The target was a bacterial phosphoribosyl-ATP pyrophosphatase.

Target sequence: MLSDLYEEIKLRKTQPKEGSYTNYLFEKGLDKILKKVGEETTEVVIAAKNNNEELISEITDLTYHLLVLLAEKDIPLEDIKQELQSREGKLSKTSDRKEINDL

Starting minibinder: SSSSDDDDDDQKKAIIELFGELAPITDIILRKIVKQEPGNPKLKKLAKEIIELVKKNYKALKKILSDDG

In silico complex, binder last:
Amino acid sequence: MLSDLYEEIKLRKTQPKEGSYTNYLFEKGLDKILKKVGEETTEVVIAAKNNNEELISEITDLTYHLLVLLAEKDIPLEDIKQELQSREGKLSKTSDRKEINDL
Amino acid sequence: SSSSDDDDDDQKKAIIELFGELAPITDIILRKIVKQEPGNPKLKKLAKEIIELVKKNYKALKKILSDDG
């Protein structure tokens, strides 16, 4: 469950552990976490060419780094859920998908 | 493809569905982060690059899993 994983990641932020990869990411900060997210999306594609078990592992890694990113910026998971729900009725319309350039 | 096709297809469906959820999740997260720092063009550029990469990778993932399934 994503909520449980997110709470575990936030726990590392409030209760740091020596040698924790999660704490290493928080120490490195936003730029490192963002680069890991981009890297992991590419690793998913590479793993898909190998086998499903590596693919699941890399998707799990991507999910994990996304949650670390959320925790780094203190974004509640509920905010993401609300935005996803808002988009479900709009995904078929170009104007509702928003162009990347509108950032 | 003989004895484990049912399990393999279920895994592929789950993977495509999961990454299909992660792509818009990534978009949402990155847009919120950019909104928090609207005067940061370096952040905006990096976020834009990652959003495009995730969309490209999702298309590639669907193709790879459909061709192999």

All structures and effects on binding described here were computed, and none was measured in an experiment.

## Trial 1: K44R

The K44R variant was predicted to associate with the target about as readily as the parent, meaning the best design so far, here the starting one. Lys44, on the binder's second helix, had no lasting contact with the target. Arginine kept the positive charge and only grazed target Leu103, while binder Lys48 settled against that same leucine. These additions apparently counted for little, and the swap was not kept.

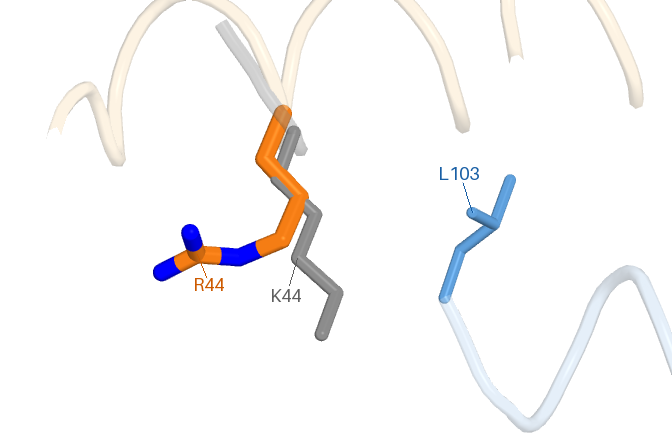
The K44R swap beside target Leu103, with the old side chain in gray, the new one in orange and target residues in blue. Dashes in these pictures mark polar contacts in a single prediction; the text counts only contacts that most of the models share.

## Trial 2: Q11H and Q36W

After Q11H and Q36W, the binder was predicted to hold the target far more loosely than the parent did. On the binder's first helix, Gln11 had brushed target Asn52 and Ile56, and Gln36 had hydrogen-bonded to target Lys73. The variant could not be placed reliably. A tryptophan side chain cannot accept that hydrogen bond as an amide does, but the effects of the two swaps could not be separated. Both were dropped.

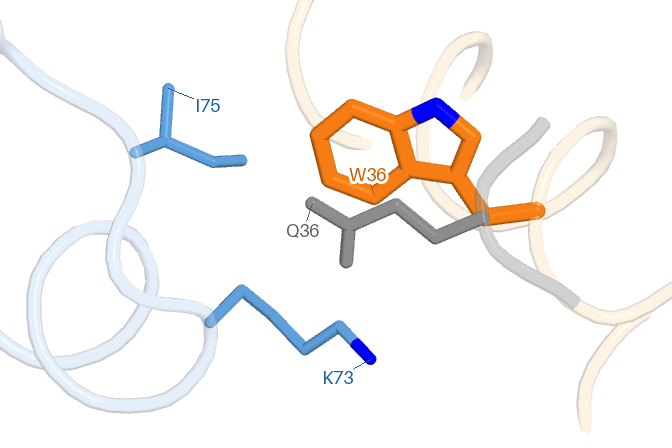
The Q36W swap with target Lys73 and Ile75.

## Trial 3: F19K and T26V

Had F19K and T26V been adopted, the target would have been held far more weakly, according to the prediction. In the parent's first helix, Phe19 lay against target Val44 and Leu62, and Thr26 against target Leu66. No trustworthy complex emerged for the variant. Lysine brought a charge to a greasy patch, and valine removed a hydroxyl while keeping threonine's shape. Either could have contributed, and neither was retained.

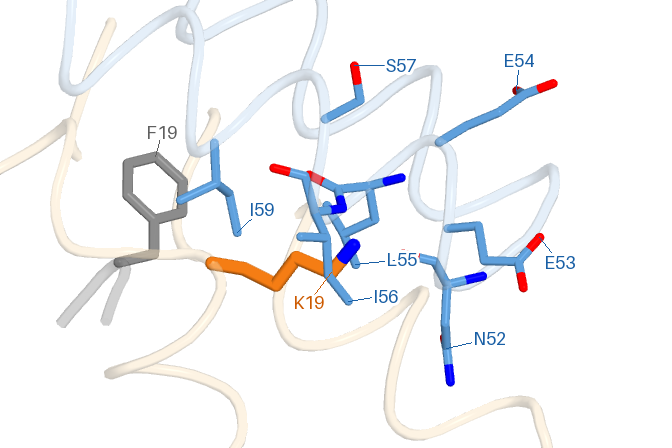
The F19K swap, superimposed on the parent's pose, with target residues including Leu55, Ile56 and Ile59.

## Trial 4: L22K

Assessed for binding, the L22K variant was predicted to bind far less strongly than the parent. Binder Leu22, on the first helix, had rested on target Leu62 and Thr63, whereas the lysine variant found no convincing placement. In this parent, trading a nonpolar contact for a charged side chain may have been more than the rest of the interface could support. Leucine stayed.

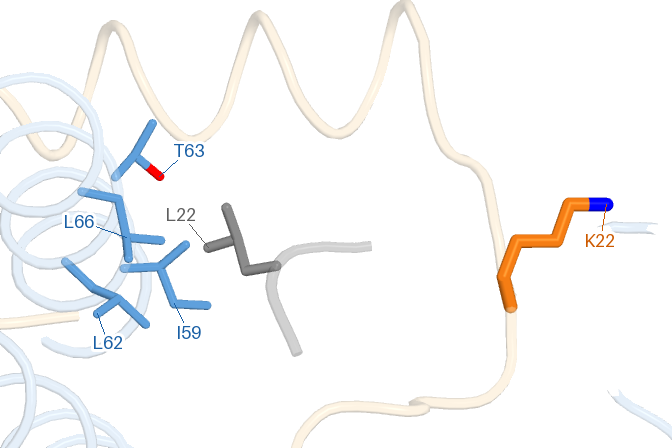
The L22K swap, superimposed on the parent's pose, with target Ile59, Leu62, Thr63 and Leu66.

## Trial 5: I33V

The I33V variant was expected to associate about as readily as the parent. Ile33, late in the binder's first helix, touched target Leu69 and Lys73. Valine, also branched and nonpolar but one carbon smaller, kept both contacts and added target Leu30. The site seemed to accept either size, and the parent was left unchanged.

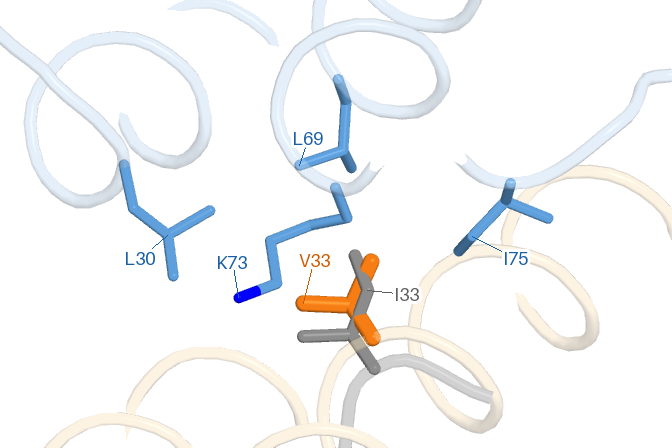
The I33V swap among target Leu30, Leu69, Lys73 and Ile75.

## Trial 6: E52K

After E52K, the modelled binder held on about as tightly as the parent. Glu52, on the binder's second helix, only skimmed target Ile100, and lysine made no persistent contact. Reversing the charge probably mattered little because this side chain lay at the fringe of the interface. The swap was not carried forward.

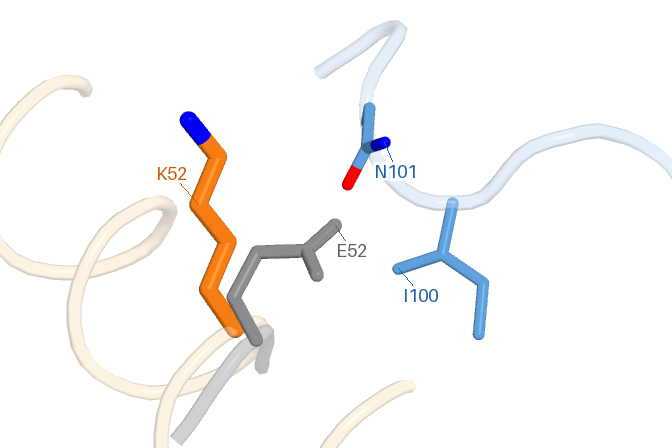
The E52K swap near target Ile100 and Asn101.

## Trial 7: N57P

Adopting N57P would have left the target far more weakly held, by the computed estimate. Binder Asn57 hydrogen-bonded to both the backbone and the side chain of target Thr41, and fitted against that residue and Val45. The proline variant had no dependable binding geometry. Proline cannot reproduce those bonds and also lacks the backbone NH that a helix needs, so the swap plausibly both removed a polar anchor and distorted the second helix. It was rejected.

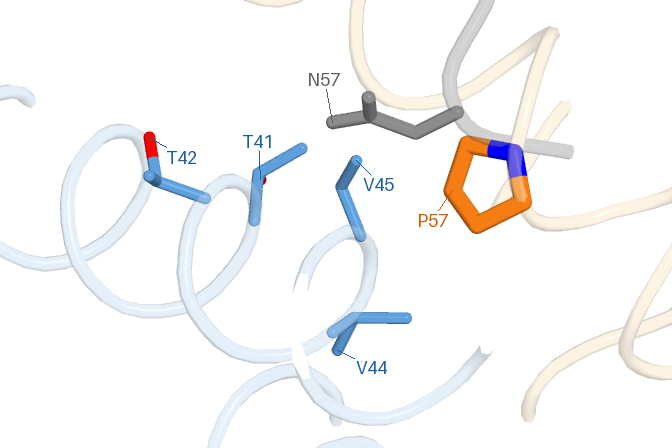
The N57P swap with target Thr41, Thr42, Val44 and Val45.

## Trial 8: L53I

When the L53I variant was assessed, its predicted binding was weaker than the parent's. Binder Leu53, on the second helix, lay over target Gly38, where the absence of a side chain lets a neighbouring helix come close. Isoleucine branches nearer the backbone and may have fitted that spot less well, although the variant's placement was too uncertain to show this. The parent kept leucine.

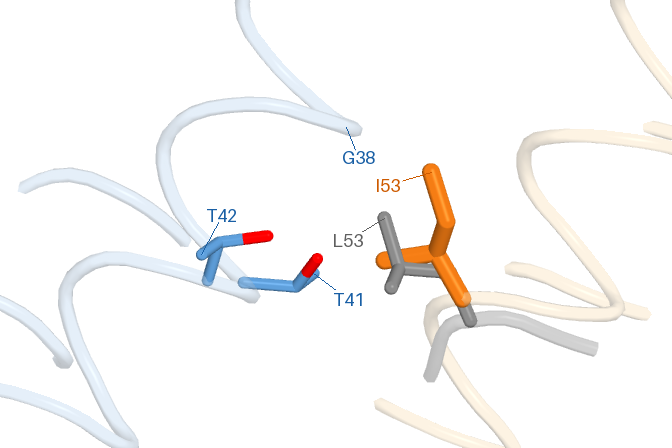
The L53I swap opposite target Gly38, Thr41 and Thr42.

## Trial 9: T26L

The T26L variant was predicted to associate less readily than the parent. Binder Thr26 sat against target Leu66, so a leucine might have seemed a natural partner, yet the variant gave no reliable complex. Perhaps there was too little room between the helices for the larger side chain, or perhaps the hydroxyl mattered. Threonine remained.

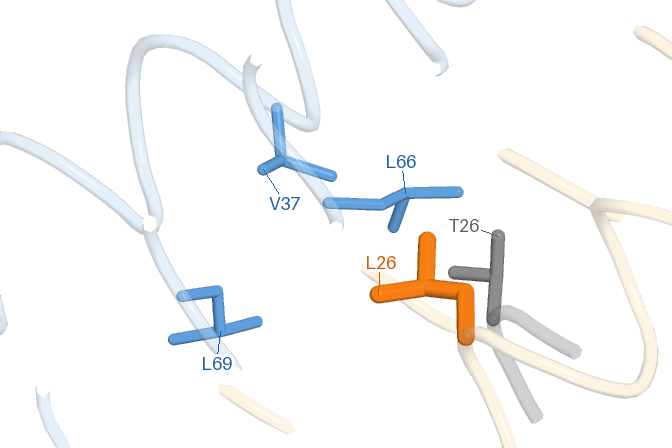
The T26L swap with target Val37, Leu66 and Leu69.

## Trial 10: E52Q and L61H

After E52Q and L61H, the binder was expected to grip the target far more loosely than the parent. Binder Glu52 had only grazed target Ile100, while Leu61 had nestled against target Val44 and Leu55. The variant's contacts could not be established. Since position 52 had tolerated lysine, I suspected the polar histidine in a nonpolar site, but that swap was never tried alone. Neither was kept.

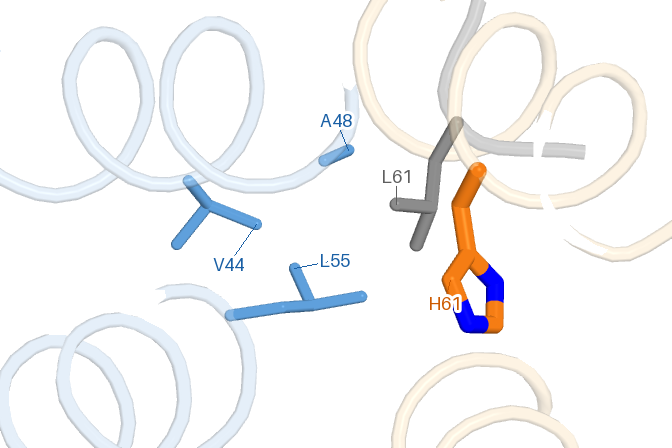
The L61H swap with target Val44, Ala48 and Leu55.

## Trial 11: F19W

Had F19W been adopted, the predicted hold on the target would have weakened. Binder Phe19 reached target Val44 and Leu62, but tryptophan retained only Val44. Elsewhere, binder Leu22, Pro24 and Ile50 lost their contacts with target Leu62, Leu84 and Gly38, respectively, although binder Asn57 gained a hydrogen bond to target Thr42. Such scattered losses suggested that the bigger ring had shifted the way both helices sat. Phenylalanine stayed.

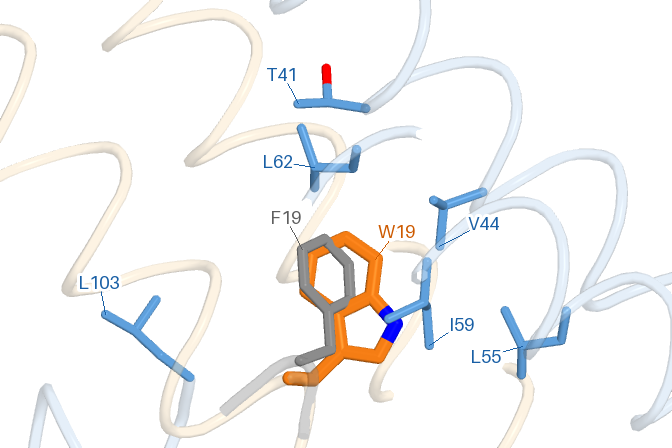
The F19W swap with target residues including Val44, Leu55, Ile59 and Leu62.

## Trial 12: Q36N

On assessment, the Q36N variant was computed to bind less strongly than the parent. Binder Gln36 had hydrogen-bonded to target Lys73, whereas asparagine made no stable contact with the target. The amide was the same but its linker was one methylene shorter, which pointed to a simple loss of reach. The swap was discarded.

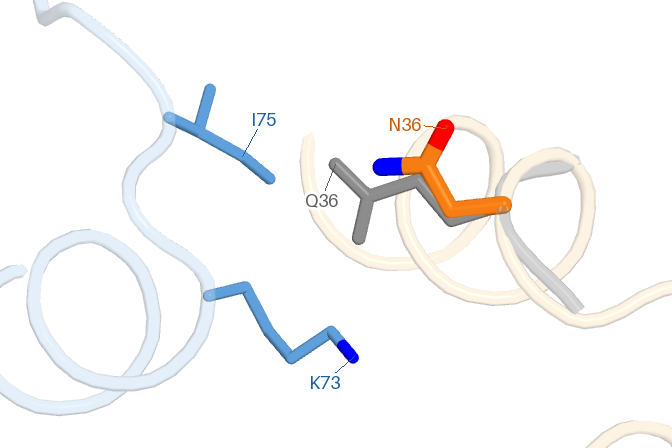
The Q36N swap near target Lys73 and Ile75.

## Trial 13: E37K

The E37K variant was predicted to associate far less readily than the parent. Glu37, in the loop between the binder's helices, formed a salt bridge with target Lys73. The variant could not be positioned with confidence, but the likely problem was that two positive charges had replaced an attractive pair. Unlike binder Glu52, which had tolerated the same reversal, this glutamate had a charged partner. It was retained.

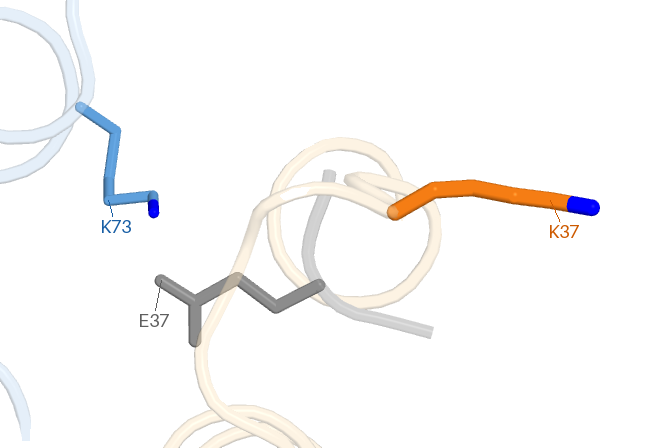
The E37K swap beside target Lys73.

## Trial 14: L61V

After L61V, the binder was predicted to hold on more tightly than the parent. Leu61, on the binder's second helix, had touched target Val44 and Leu55. Valine kept Val44 and exchanged Leu55 for Val45 and Ala48. Binder Leu53 also gained target Thr41, while binder Phe19 and Leu22 lost target Leu62, and binder Ile50 lost target Gly38.

A compact nonpolar side chain may have seated the second helix better against the target's small valines and alanine, though the mixed gains and losses did not fully explain the result. This variant became the parent.

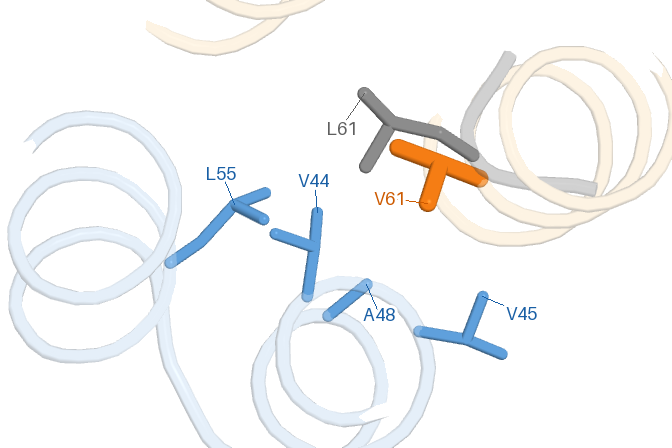
The L61V swap among target Val44, Val45, Ala48 and Leu55.

## Trial 15: P24L

With P24L adopted, the target was expected to be held far more tightly than by the parent. Binder Pro24 had by now only glancing contact with target Leu84 and Arg87, and leucine sat properly against both. Binder Phe19 and Leu22 recovered target Leu62, and binder Asn57 gained packing against target Thr41. Binder Ile28 lost target Ile80, and binder Leu53 lost target Thr41.

Leucine probably helped by offering more nonpolar surface to the target's leucine and the aliphatic stem of its arginine. Removing a proline may also have steadied the first helix. The swap joined L61V in the parent.

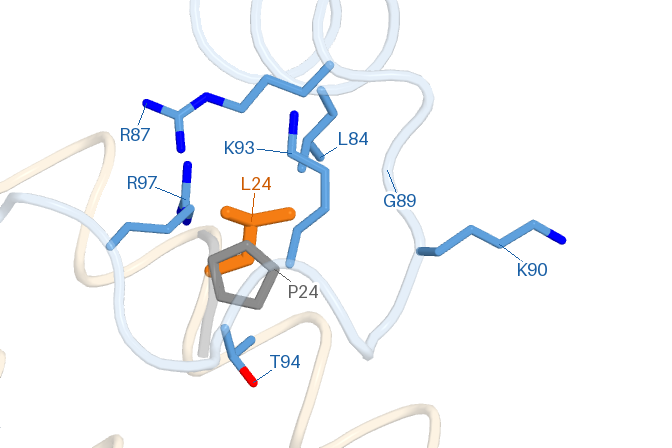
The P24L swap with target Leu84, Arg87 and nearby residues including Lys90 and Lys93.

## Trial 16: L22K and K44R

Assessed together, L22K and K44R gave a variant predicted to bind more strongly than the parent. Binder Leu22 had leaned on target Leu62, whereas Lys22 lay against target Thr63, and binder Phe19 picked up target Ile59. Binder position 44 had no steady partner with either side chain.

In the starting design, L22K alone had been very damaging and K44R about neutral. Perhaps the interface with Val61 and Leu24 let lysine use its hydrocarbon stem while leaving its charge in solvent. Neither swap was tried alone on this parent, so neither could be given the credit. Both were carried forward.

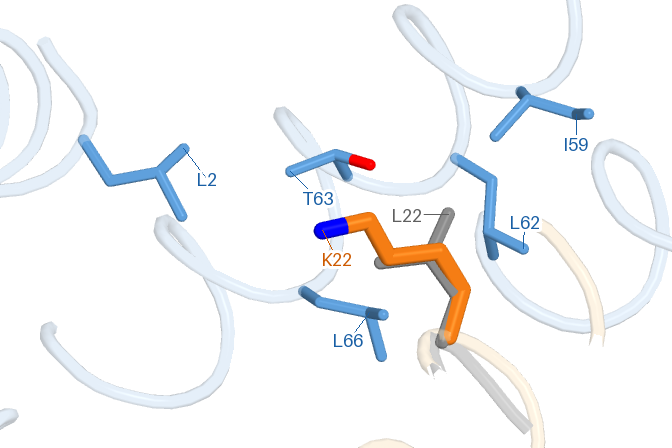
The L22K swap with target Leu2, Ile59, Leu62, Thr63 and Leu66.

## Trial 17: I15L

The I15L variant was predicted to associate about as readily as the parent. Ile15, on the binder's first helix, contacted target Asn52, Leu55 and Ile56, and leucine met the same residues. This patch seemed indifferent to where the side chain branched, and the parent stood.

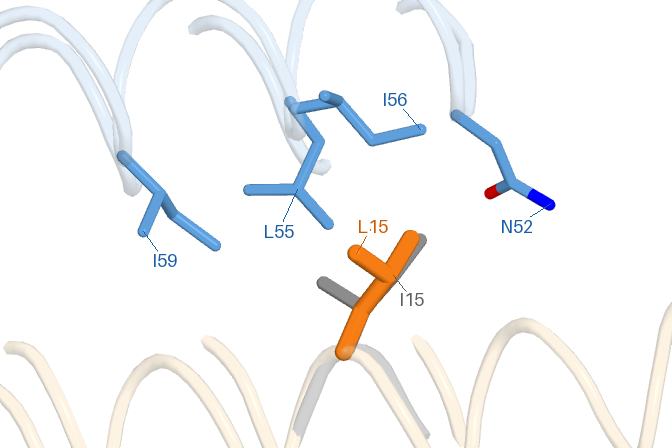
The I15L swap with target Asn52, Leu55, Ile56 and Ile59.

## The resulting design and the target's preferences

The best design came from trial 16 and carried L22K, P24L, K44R and L61V. It was predicted to bind far better than the starting design, and its interface was modelled with confidence.

Final sequence: SSSSDDDDDDQKKAIIELFGEKALITDIILRKIVKQEPGNPKLRKLAKEIIELVKKNYKAVKKILSDDG

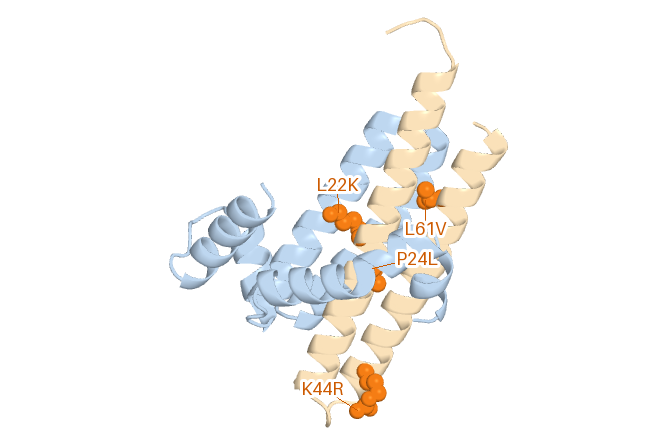
The whole final complex, with the target in pale blue, the binder in pale orange and the side chains that differ from the start as orange spheres.

The predictions favored two binder helices presenting a largely nonpolar face, with each side chain sized to its site. On the first helix, that meant leucine at 24 against target Leu84 and Arg87, phenylalanine at 19 against target Val44, Ile59 and Leu62, and a small threonine at 26 against target Leu66. Binder Ile25, Ile28 and Ile29 extended this face but were never varied. On the second helix, the preferences were leucine at 53 over target Gly38 and valine at 61 against target Val44, Val45 and Ala48.

The favored polar anchors were binder Asn57, bonded to target Thr41 and Thr42, and binder Glu37, paired with target Lys73. Glutamine was preferred to asparagine at binder position 36, although its hydrogen bond was absent from the final model. Binder positions 15 and 33 accepted a similar aliphatic residue, and the peripheral positions 44 and 52 tolerated their single swaps.

In the starting binder, the predictions argued against extra bulk at 19 or 26, isoleucine at 53, proline at 57 and a positive charge at 37. Lysine at 19 and histidine at 61 were suspect, but appeared only in paired swaps. Lysine at 22 was favored only alongside Leu24, Arg44 and Val61, so a swap's predicted value depended on the design around it.